A lysine stood out at this site on a Pseudomonadota polyhydroxyalkanoic acid synthase, projecting its positive charge from a helix beside a patch of hydrophobic side chains.

Target sequence: MAKPMVVEIPHELGRDEARRRIDEGTVRVREALGKSGIAINTLAWTGDRLDYSVTAMTQTVDGQIDVGQDVVRVEVRMPLLLSMFAQKIQKIVGKEGNKLLLTKK

Starting antibody Fv: VH: QVQLVQSGAEVKKPGASVKVSCKGSGYTSTLFSIHWVRQAPGQRLEWIGEILVLIGDTYYNQKFKGRVTLTVDISASTAYMELSSLRSEDTAVYYCARDPLFVYAPNTFDVWGQGTLVTVSS VL: DVVMTQSPLSLPVTPGEPASISCRSSQSLLFKNGVNLLNWYLQKPGQSPQLLIYGASNRFSGVPDRFSGSGSGTDFTLKISRVEAEDVGVYYCMQGFELPLTFGQGTKVEIK

Computed backbone of the complex, before any changes:
């Protein structure tokens, strides 16, 4: 049983601006995943939590993004087979998250 | 039908640099890595490094650290390997290979370029 | 570095007969989820390598079922149940468990 991967991305935007940027990012992600043939099962906000679920090649990854005042917490649940890639997934999530949340303008 | 097409053979003098290109076709996503592997005459295959195409992050064989640089130009669907301070023992065929992340076991190369002969001679 | 050792290094075979190639690693290649990070490649004369087997035992798409991989941990085997003329070339095992990725010496299979 693989434990969820957690990535925390610090920011100085405040909760509302961070949430807005993440929401803008979902538009780009939805478009890119459509081009790659990746199905989006869920991508929905509840308050400051974005729940997501995506499926590619019969493998489903799900989790949530919790937007806080000075940190965004990304939880990724992946099938056991994909846990072999956890390190690369963590790097991708962290780097893309930093790009999204550290550029002030 | 994914293909990787590499640049042509190069002849270099010791101390020079070489930059080999690896152009992909049939790309539908950037969720893959490009690995570089070389084969000196009569020798086993030797891994040089990896670049994650989406984010540009690299992993290098420490044997080549400081002499090799991997880059990618996503808009051109082309990866590059530059090797500097060439020596005669760098004479080899250099291959690029695709690792389609999340499809097979990690570090699985499903498509290889045709190879680029780099000859280093004085 | 993980050392990969193949045997034999040269394997002349008669067409239609079986062939078996051994690959041994200096460390276990078994990941916690039960997958062995060991791949087999064939380099035919004048060609670049091509994938045959991944995860020790999974045939890559298009690879004939006369090829099979087995083993776990540190000892792995590639078998060809009936060698055909198109199977000549150099077979390499590669470990994908730890950087730097490393290959065996290669086993040259040729028809007698």

That lysine, Lys88, formed a salt bridge with VH Glu50 and lay against VH Leu52. Nearby, CDR-H3 covered Met84, Phe85 and Ile89, while CDR-L1 reached Leu80, Ser83 and Met84. Antibody residues are marked VH or VL, unmarked residues belong to the target, and numbering is sequential along each chain.

All structures and outcomes were computed, and no experiment backed these judgments of interface quality. Each trial added mutations to the template, the best design up to that point, and was compared with it.

## Trial 1

VH p.Tyr59Gln in CDR-H2, with VH p.Asp99Glu and VH p.Ala105Pro in CDR-H3, gave a predicted gain and formed the new template. The aspartate had only grazed Lys88, whereas glutamate, one methylene longer, made a salt bridge with it. Glutamine gave up most of tyrosine's contact with Lys91, and proline stayed peripheral. VH Leu52 and VH Leu54 also settled against Ile92, so the bridge was only one plausible contributor.

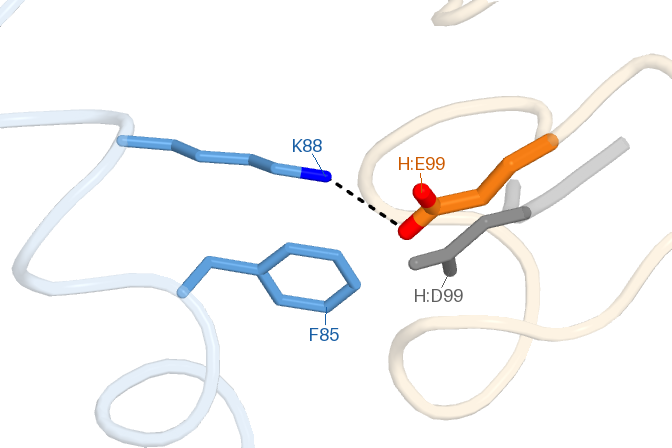
VH p.Asp99Glu beside Phe85 and Lys88, with the old side chain gray, the new one orange and target residues blue. Dashes in these pictures mark polar contacts in a single prediction; the text counts only contacts that most of the models share.

## Trial 2

With VH p.Ser29Pro in CDR-H1 and VH p.Leu101Val in CDR-H3, predicted binding was reduced. Valine kept leucine's contacts with Phe85 and Lys88, and neither residue at VH 29 engaged the target steadily. VH Leu52 came away from Lys88, suggesting an indirect change in how the loops sat.

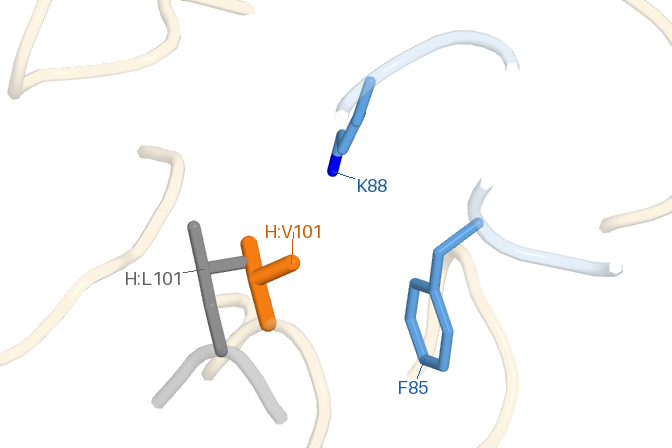
VH p.Leu101Val with Phe85 and Lys88.

## Trial 3

Pairing VH p.Glu50Trp in CDR-H2 with VH p.Phe102Tyr in CDR-H3 was predicted to be damaging. Tryptophan rested on Lys88 but could not replace the salt bridge. Tyrosine left Phe85 and Ile89 for Met57, perhaps because its hydroxyl was costly to bury in that nonpolar patch.

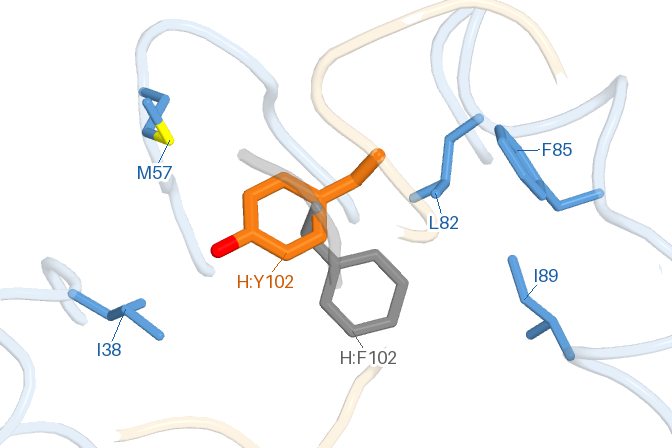
VH p.Phe102Tyr among Ile38, Met57, Leu82, Phe85 and Ile89.

## Trial 4

VH p.Ser33Lys, VH p.Gln59Tyr and VH p.Tyr104Arg, one in each VH CDR, produced a large predicted loss. The old residues had only brushed Lys88, Lys91 and Phe85, respectively. The variant could not be placed reliably, so repulsion between the added positive charges and the target's lysines remained a conjecture.

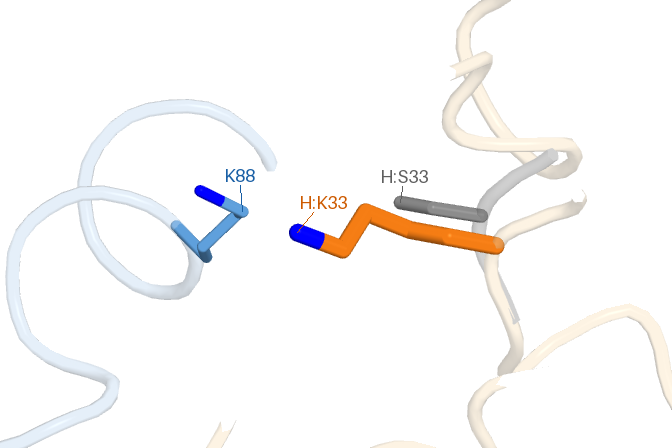
VH p.Ser33Lys shown with Lys88.

## Trial 5

After VH p.Val103Lys in CDR-H3 and VL p.Gly34Ile in CDR-L1, the modelled interface improved, and both entered the template. Neither original residue had a steady contact. Isoleucine now lay against Leu80 and Leu81, while lysine skimmed Met57. Covering the leucines with a hydrophobic side chain seemed the likelier benefit, although the mutations were not tested separately.

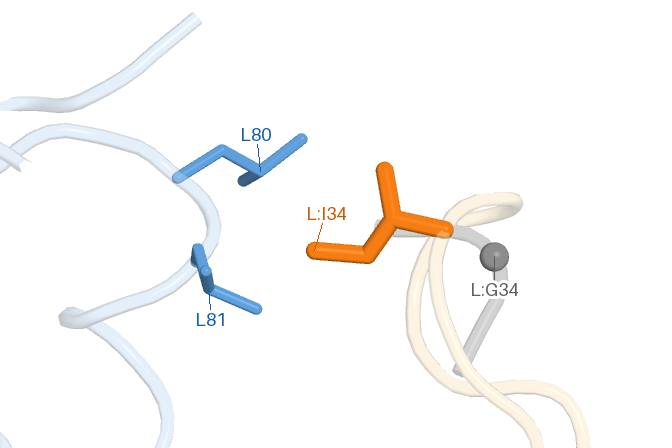
VL p.Gly34Ile beside Leu80 and Leu81.

## Trial 6

The combination of VH p.Leu52Tyr in CDR-H2 and VL p.Phe31Met in CDR-L1 greatly underperformed in silico. Tyrosine retained Lys88 but exchanged Ile92 for Lys91, and the salt bridge from VH Asp57 moved from Lys91 to Lys95. Methionine preserved the contact with Met84. The larger ring may have disturbed the fit of CDR-H2 along the helix.

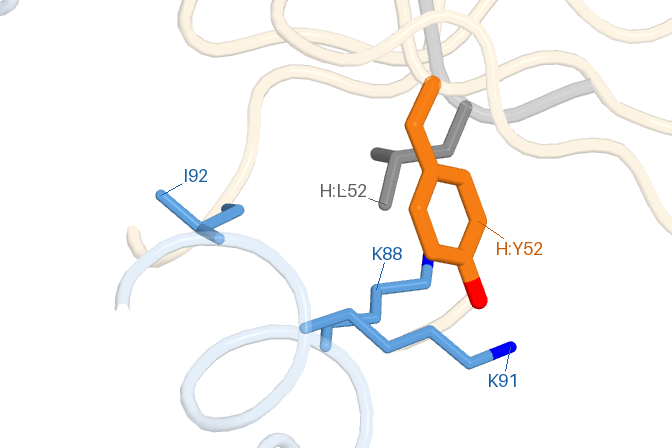
VH p.Leu52Tyr with Lys88, Lys91 and Ile92.

## Trial 7

VH p.Leu54Phe in CDR-H2 and VL p.Lys32Arg in CDR-L1 left predicted binding essentially unchanged. Phenylalanine kept Ile92 and Glu96, reached Arg28 and Ala32, and made a backbone hydrogen bond to Arg28. Arginine lay on Leu80 as lysine had. The wider footprint brought no evident advantage, and the template stayed as it was.

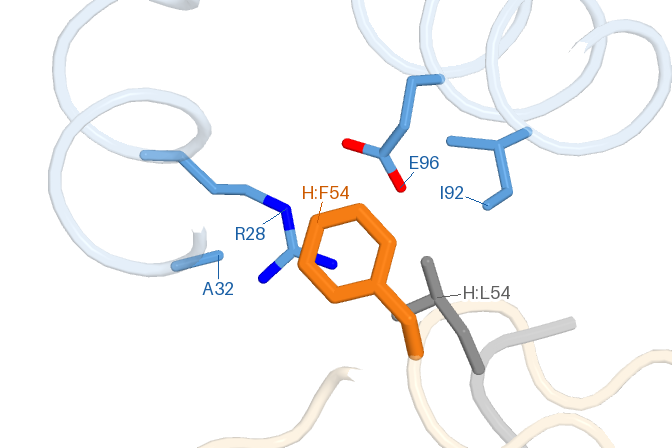
VH p.Leu54Phe among Arg28, Ala32, Ile92 and Glu96.

## Trial 8

Introducing VH p.Asp57Gly in CDR-H2 and VH p.Leu101Ser in CDR-H3 was predicted to be severely damaging. Aspartate had paired with Lys91, and leucine had rested against Lys88. No dependable structure emerged for the variant, but removing both a complementary charge and a hydrophobic side chain plausibly left too little support along the helix.

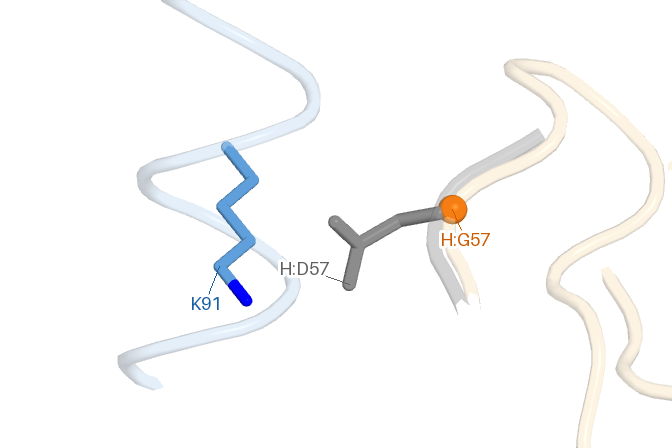
VH p.Asp57Gly near Lys91, with the variant superimposed on the template's pose.

## Trial 9

With VH p.Leu52Trp in CDR-H2 and VL p.Phe31Arg in CDR-L1, the modelled interface deteriorated. Tryptophan still met Lys88 and Ile92, and arginine still met Met84. However, VH Ile55 lost its backbone hydrogen bond to Lys95, which paired with VH Asp57 instead. Accommodating the indole may have shifted the loop.

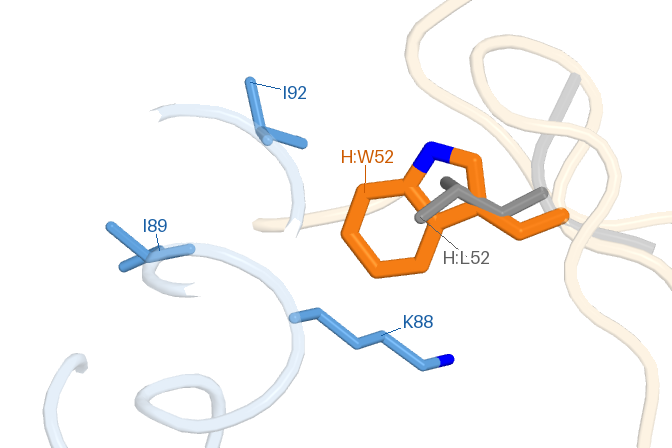
VH p.Leu52Trp beside Lys88, Ile89 and Ile92.

## Trial 10

VH p.Leu31Lys in CDR-H1 and VH p.Leu101Phe in CDR-H3 sharply reduced predicted binding. Lysine lost leucine's light contacts with Leu33, Ser36 and Ile38, while phenylalanine added Phe85 to the existing Lys88 contact. VH Ser29 also parted from Ser36, and VL Lys32 from Leu80, so losses at the edges may have outweighed the added central packing.

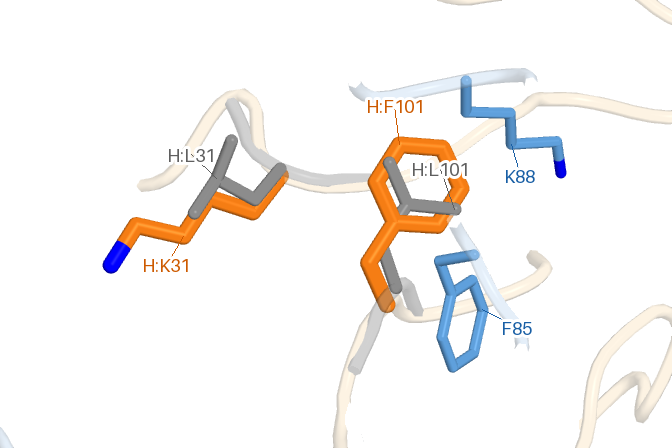
VH p.Leu101Phe and VH p.Leu31Lys with Phe85 and Lys88, the template overlaid on the new pose.

## Trial 11

Together, VH p.Leu52Ala in CDR-H2 and VH p.Phe102Tyr and VH p.Tyr104Met in CDR-H3 brought a large predicted loss. The short alanine no longer reached Lys88 or Ile92, and tyrosine at VH 102 again traded Phe85 and Ile89 for Met57. Methionine made only glancing contacts. A new hydrogen bond from VH Ser33 to Lys88 apparently could not offset the lost packing.

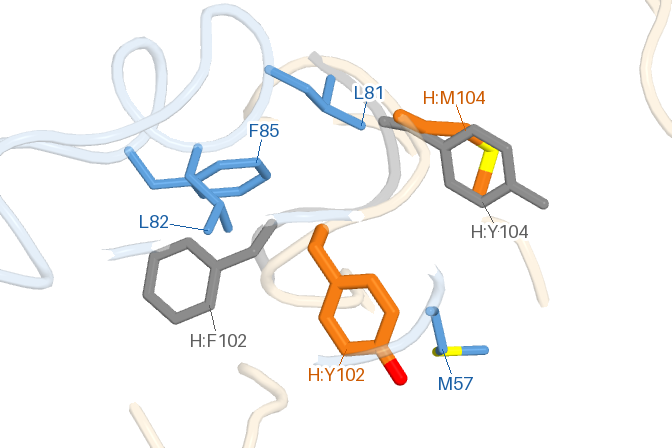
VH p.Phe102Tyr and VH p.Tyr104Met with Met57, Leu81, Leu82 and Phe85, the template overlaid on the new pose.

## Trial 12

A variant carrying VH p.Phe102Val and VH p.Lys103Tyr in CDR-H3, plus VL p.Val35Phe in CDR-L1, underperformed in silico. The new valine surrendered Phe85 and Ile89 and only grazed Leu82. Tyrosine leaned on Met57, and VL Phe35 covered Leu80 as well as Met84. These rings seemingly did not compensate for the one removed, though the hydrogen bond to Ser36 also disappeared.

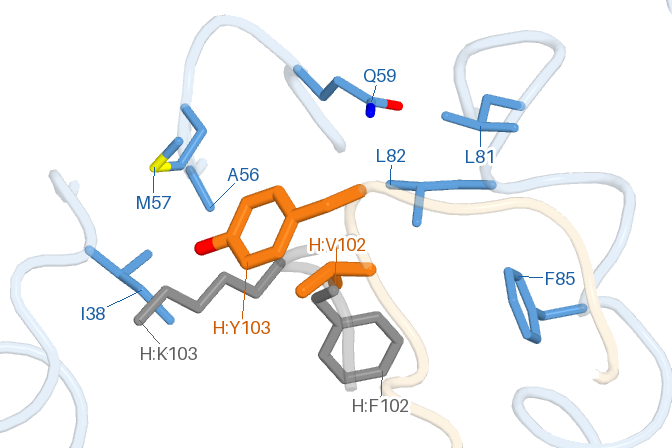
VH p.Phe102Val and VH p.Lys103Tyr among Ile38, Ala56, Met57, Gln59, Leu81, Leu82 and Phe85.

## Trial 13

VH p.Ser29Asn, VH p.Leu52Phe and VH p.Lys103Phe, spread across the VH CDRs, were predicted to be damaging. Asparagine lost serine's hydrogen bond to Ser36. VH Phe52 kept Lys88 and Ile92, and VH Phe103 pressed on Met57, but VL contacts with Leu80 and Leu81 thinned. Either peripheral loss could have contributed.

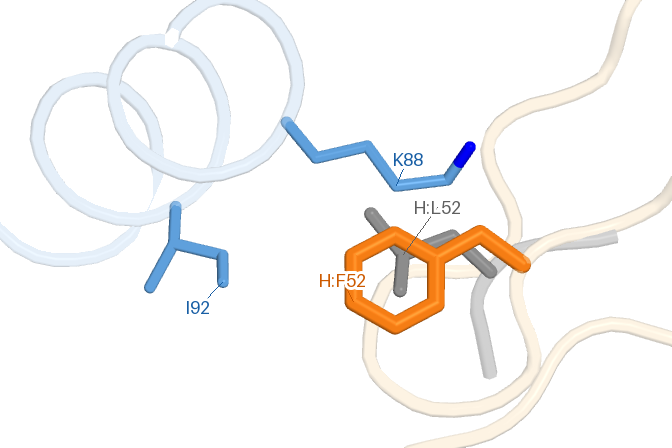
VH p.Leu52Phe beside Lys88 and Ile92.

## Trial 14

With VH p.Phe32Val and VH p.Ser33Val in CDR-H1 and VL p.Gly96Ala in CDR-L3, predicted binding improved, and all three joined the template. VH Val33 turned serine's faint contact with Lys88 into packing, plausibly against the lysine's hydrocarbon stem. The other two positions had no steady contact before or after, although indirect effects were possible. VL Leu37 gained Met84, while VH Glu99 lost its salt bridge to Lys88.

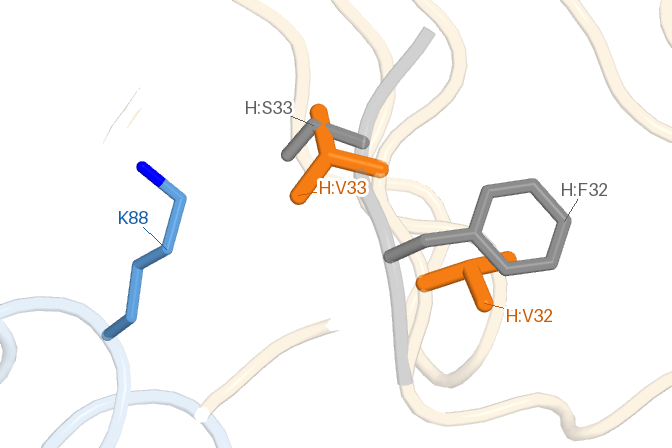
VH p.Ser33Val and VH p.Phe32Val with Lys88.

## Trial 15

Following VH p.Leu31Thr in CDR-H1, VH p.Ile55His in CDR-H2 and VL p.Phe31Arg in CDR-L1, the modelled interface deteriorated markedly. Threonine lost leucine's light contacts, and histidine kept Ile92 and Lys95 but released Lys91. Arginine stayed on Met84, although VL Leu37 left it and VH Ser29 lost its hydrogen bond. Three more polar side chains probably suited these surfaces poorly.

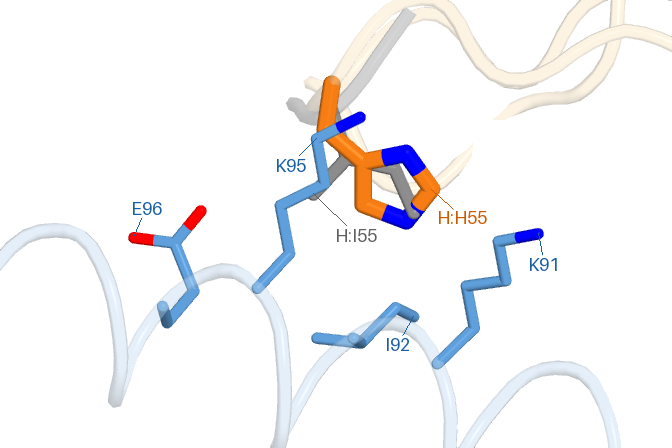
VH p.Ile55His among Lys91, Ile92, Lys95 and Glu96.

## Trial 16

VH p.Gln59Tyr in CDR-H2, VH p.Pro105Leu in CDR-H3 and VL p.Phe97Leu in CDR-L3 were predicted to be tolerated, with no clear change, and were not retained. Light contacts became a hydrogen bond from tyrosine to Lys91 and packing of VH Leu105 against Met84, while VL 97 remained unengaged. VH Tyr27 reached Lys35, but VH Asp57 lost its packing against Lys91, so the changes may have balanced out.

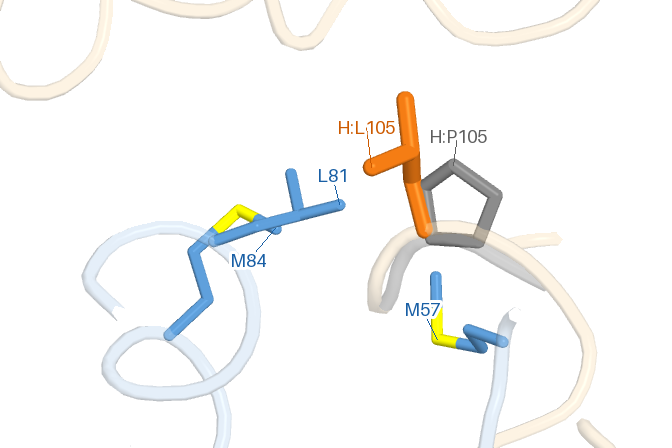
VH p.Pro105Leu near Met57, Leu81 and Met84.

## Trial 17

For VH p.Ser29Thr in CDR-H1 with VH p.Phe102Trp and VH p.Lys103Leu in CDR-H3, the result was a predicted loss. Threonine preserved the hydrogen bond to Ser36, tryptophan added Ile92 to phenylalanine's contacts with Ile38, Phe85 and Ile89, and leucine touched the target only lightly. These more extensive contacts did not explain the outcome.

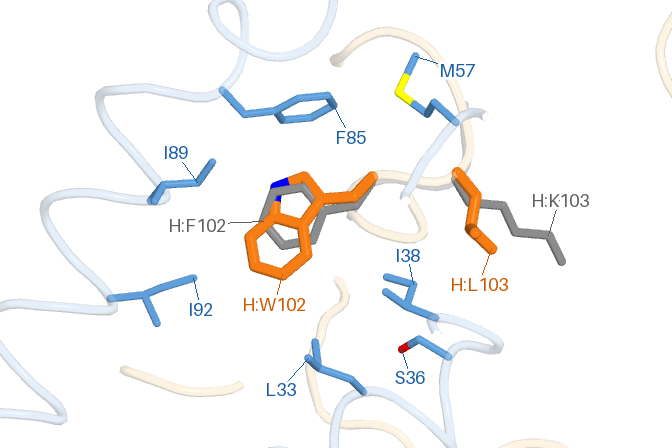
VH p.Phe102Trp and VH p.Lys103Leu among Leu33, Ser36, Ile38, Met57, Phe85, Ile89 and Ile92.

## Trial 18

VH p.Ser29Asn and VH p.Leu31Trp in CDR-H1, combined with VL p.Leu37Met in CDR-L1, underperformed by a wide margin in silico. Asparagine again lost Ser36. Tryptophan settled on Ile92 in place of leucine's scattered light contacts, and methionine retained Met84. A poorer fit of CDR-H1 was a plausible cause.

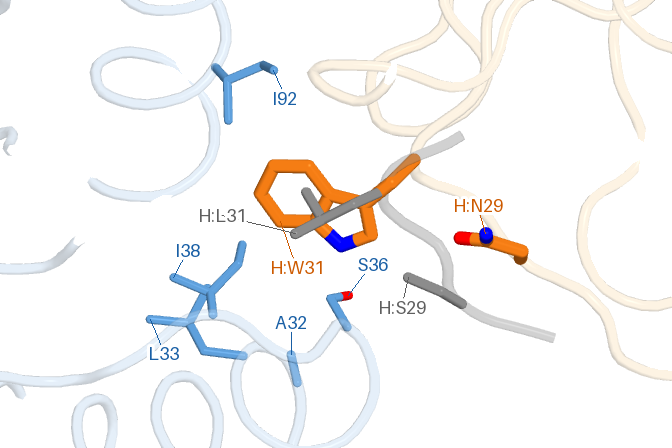
VH p.Leu31Trp and VH p.Ser29Asn with Ala32, Leu33, Ser36, Ile38 and Ile92.

## The resulting design

The best design was the template from trial 14: VH: QVQLVQSGAEVKKPGASVKVSCKGSGYTSTLVVIHWVRQAPGQRLEWIGEILVLIGDTQYNQKFKGRVTLTVDISASTAYMELSSLRSEDTAVYYCAREPLFKYPPNTFDVWGQGTLVTVSS VL: DVVMTQSPLSLPVTPGEPASISCRSSQSLLFKNIVNLLNWYLQKPGQSPQLLIYGASNRFSGVPDRFSGSGSGTDFTLKISRVEAEDVGVYYCMQAFELPLTFGQGTKVEIK

It carried p.Phe32Val, p.Ser33Val, p.Tyr59Gln, p.Asp99Glu, p.Val103Lys and p.Ala105Pro in VH, and p.Gly34Ile and p.Gly96Ala in VL. It far outperformed the starting Fv in silico, and its interface was predicted with confidence.

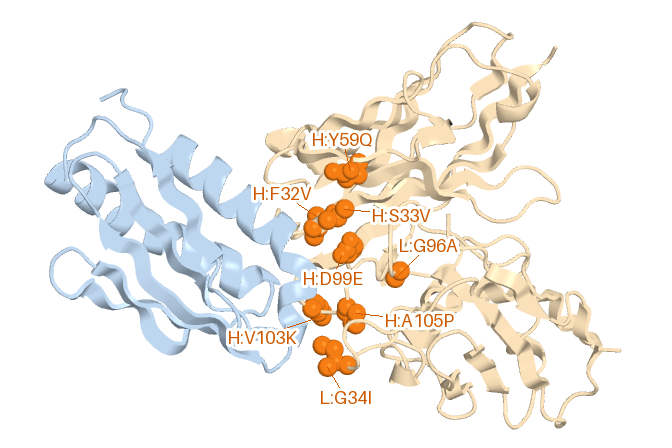
The whole final complex, with the target pale blue, the binder pale orange and side chains that differ from the start as orange spheres.

The predictions favored meeting the target's lysines with both charge and nonpolar packing. Lys88 had an acidic partner in VH Glu50 and aliphatic neighbors in VH Val33 and VH Leu52, whereas its bridge to VH Glu99 appeared dispensable. Lys91 was similarly served by VH Asp57 and VH Ile55, while VH Leu52, VH Leu54 and VH Ile55 covered Ile92.

On the hydrophobic patch, the models preferred phenylalanine at VH 102 against Ile38, Phe85 and Ile89, supported by VH Leu101 and VH Pro106. They also favored nonpolar cover from VL Ile34 over Leu80 and Leu81, and from VL Phe31 and VL Leu37 over Met84. At the edge, the small hydroxyl side chain of VH Ser29 suited Ser36.

The predictions argued against removing the acids at VH 50 and VH 57, putting lysine at VH 31 or VH 33, or replacing VH Leu31, VH Leu52, VH Leu101, VH Phe102 or VL Phe31. Every mutation came with others, so these preferences remained inferences. Overall, the models favored modest side chains that filled gaps while preserving the existing packing, and extra contacts from larger rings were no assurance of a predicted gain.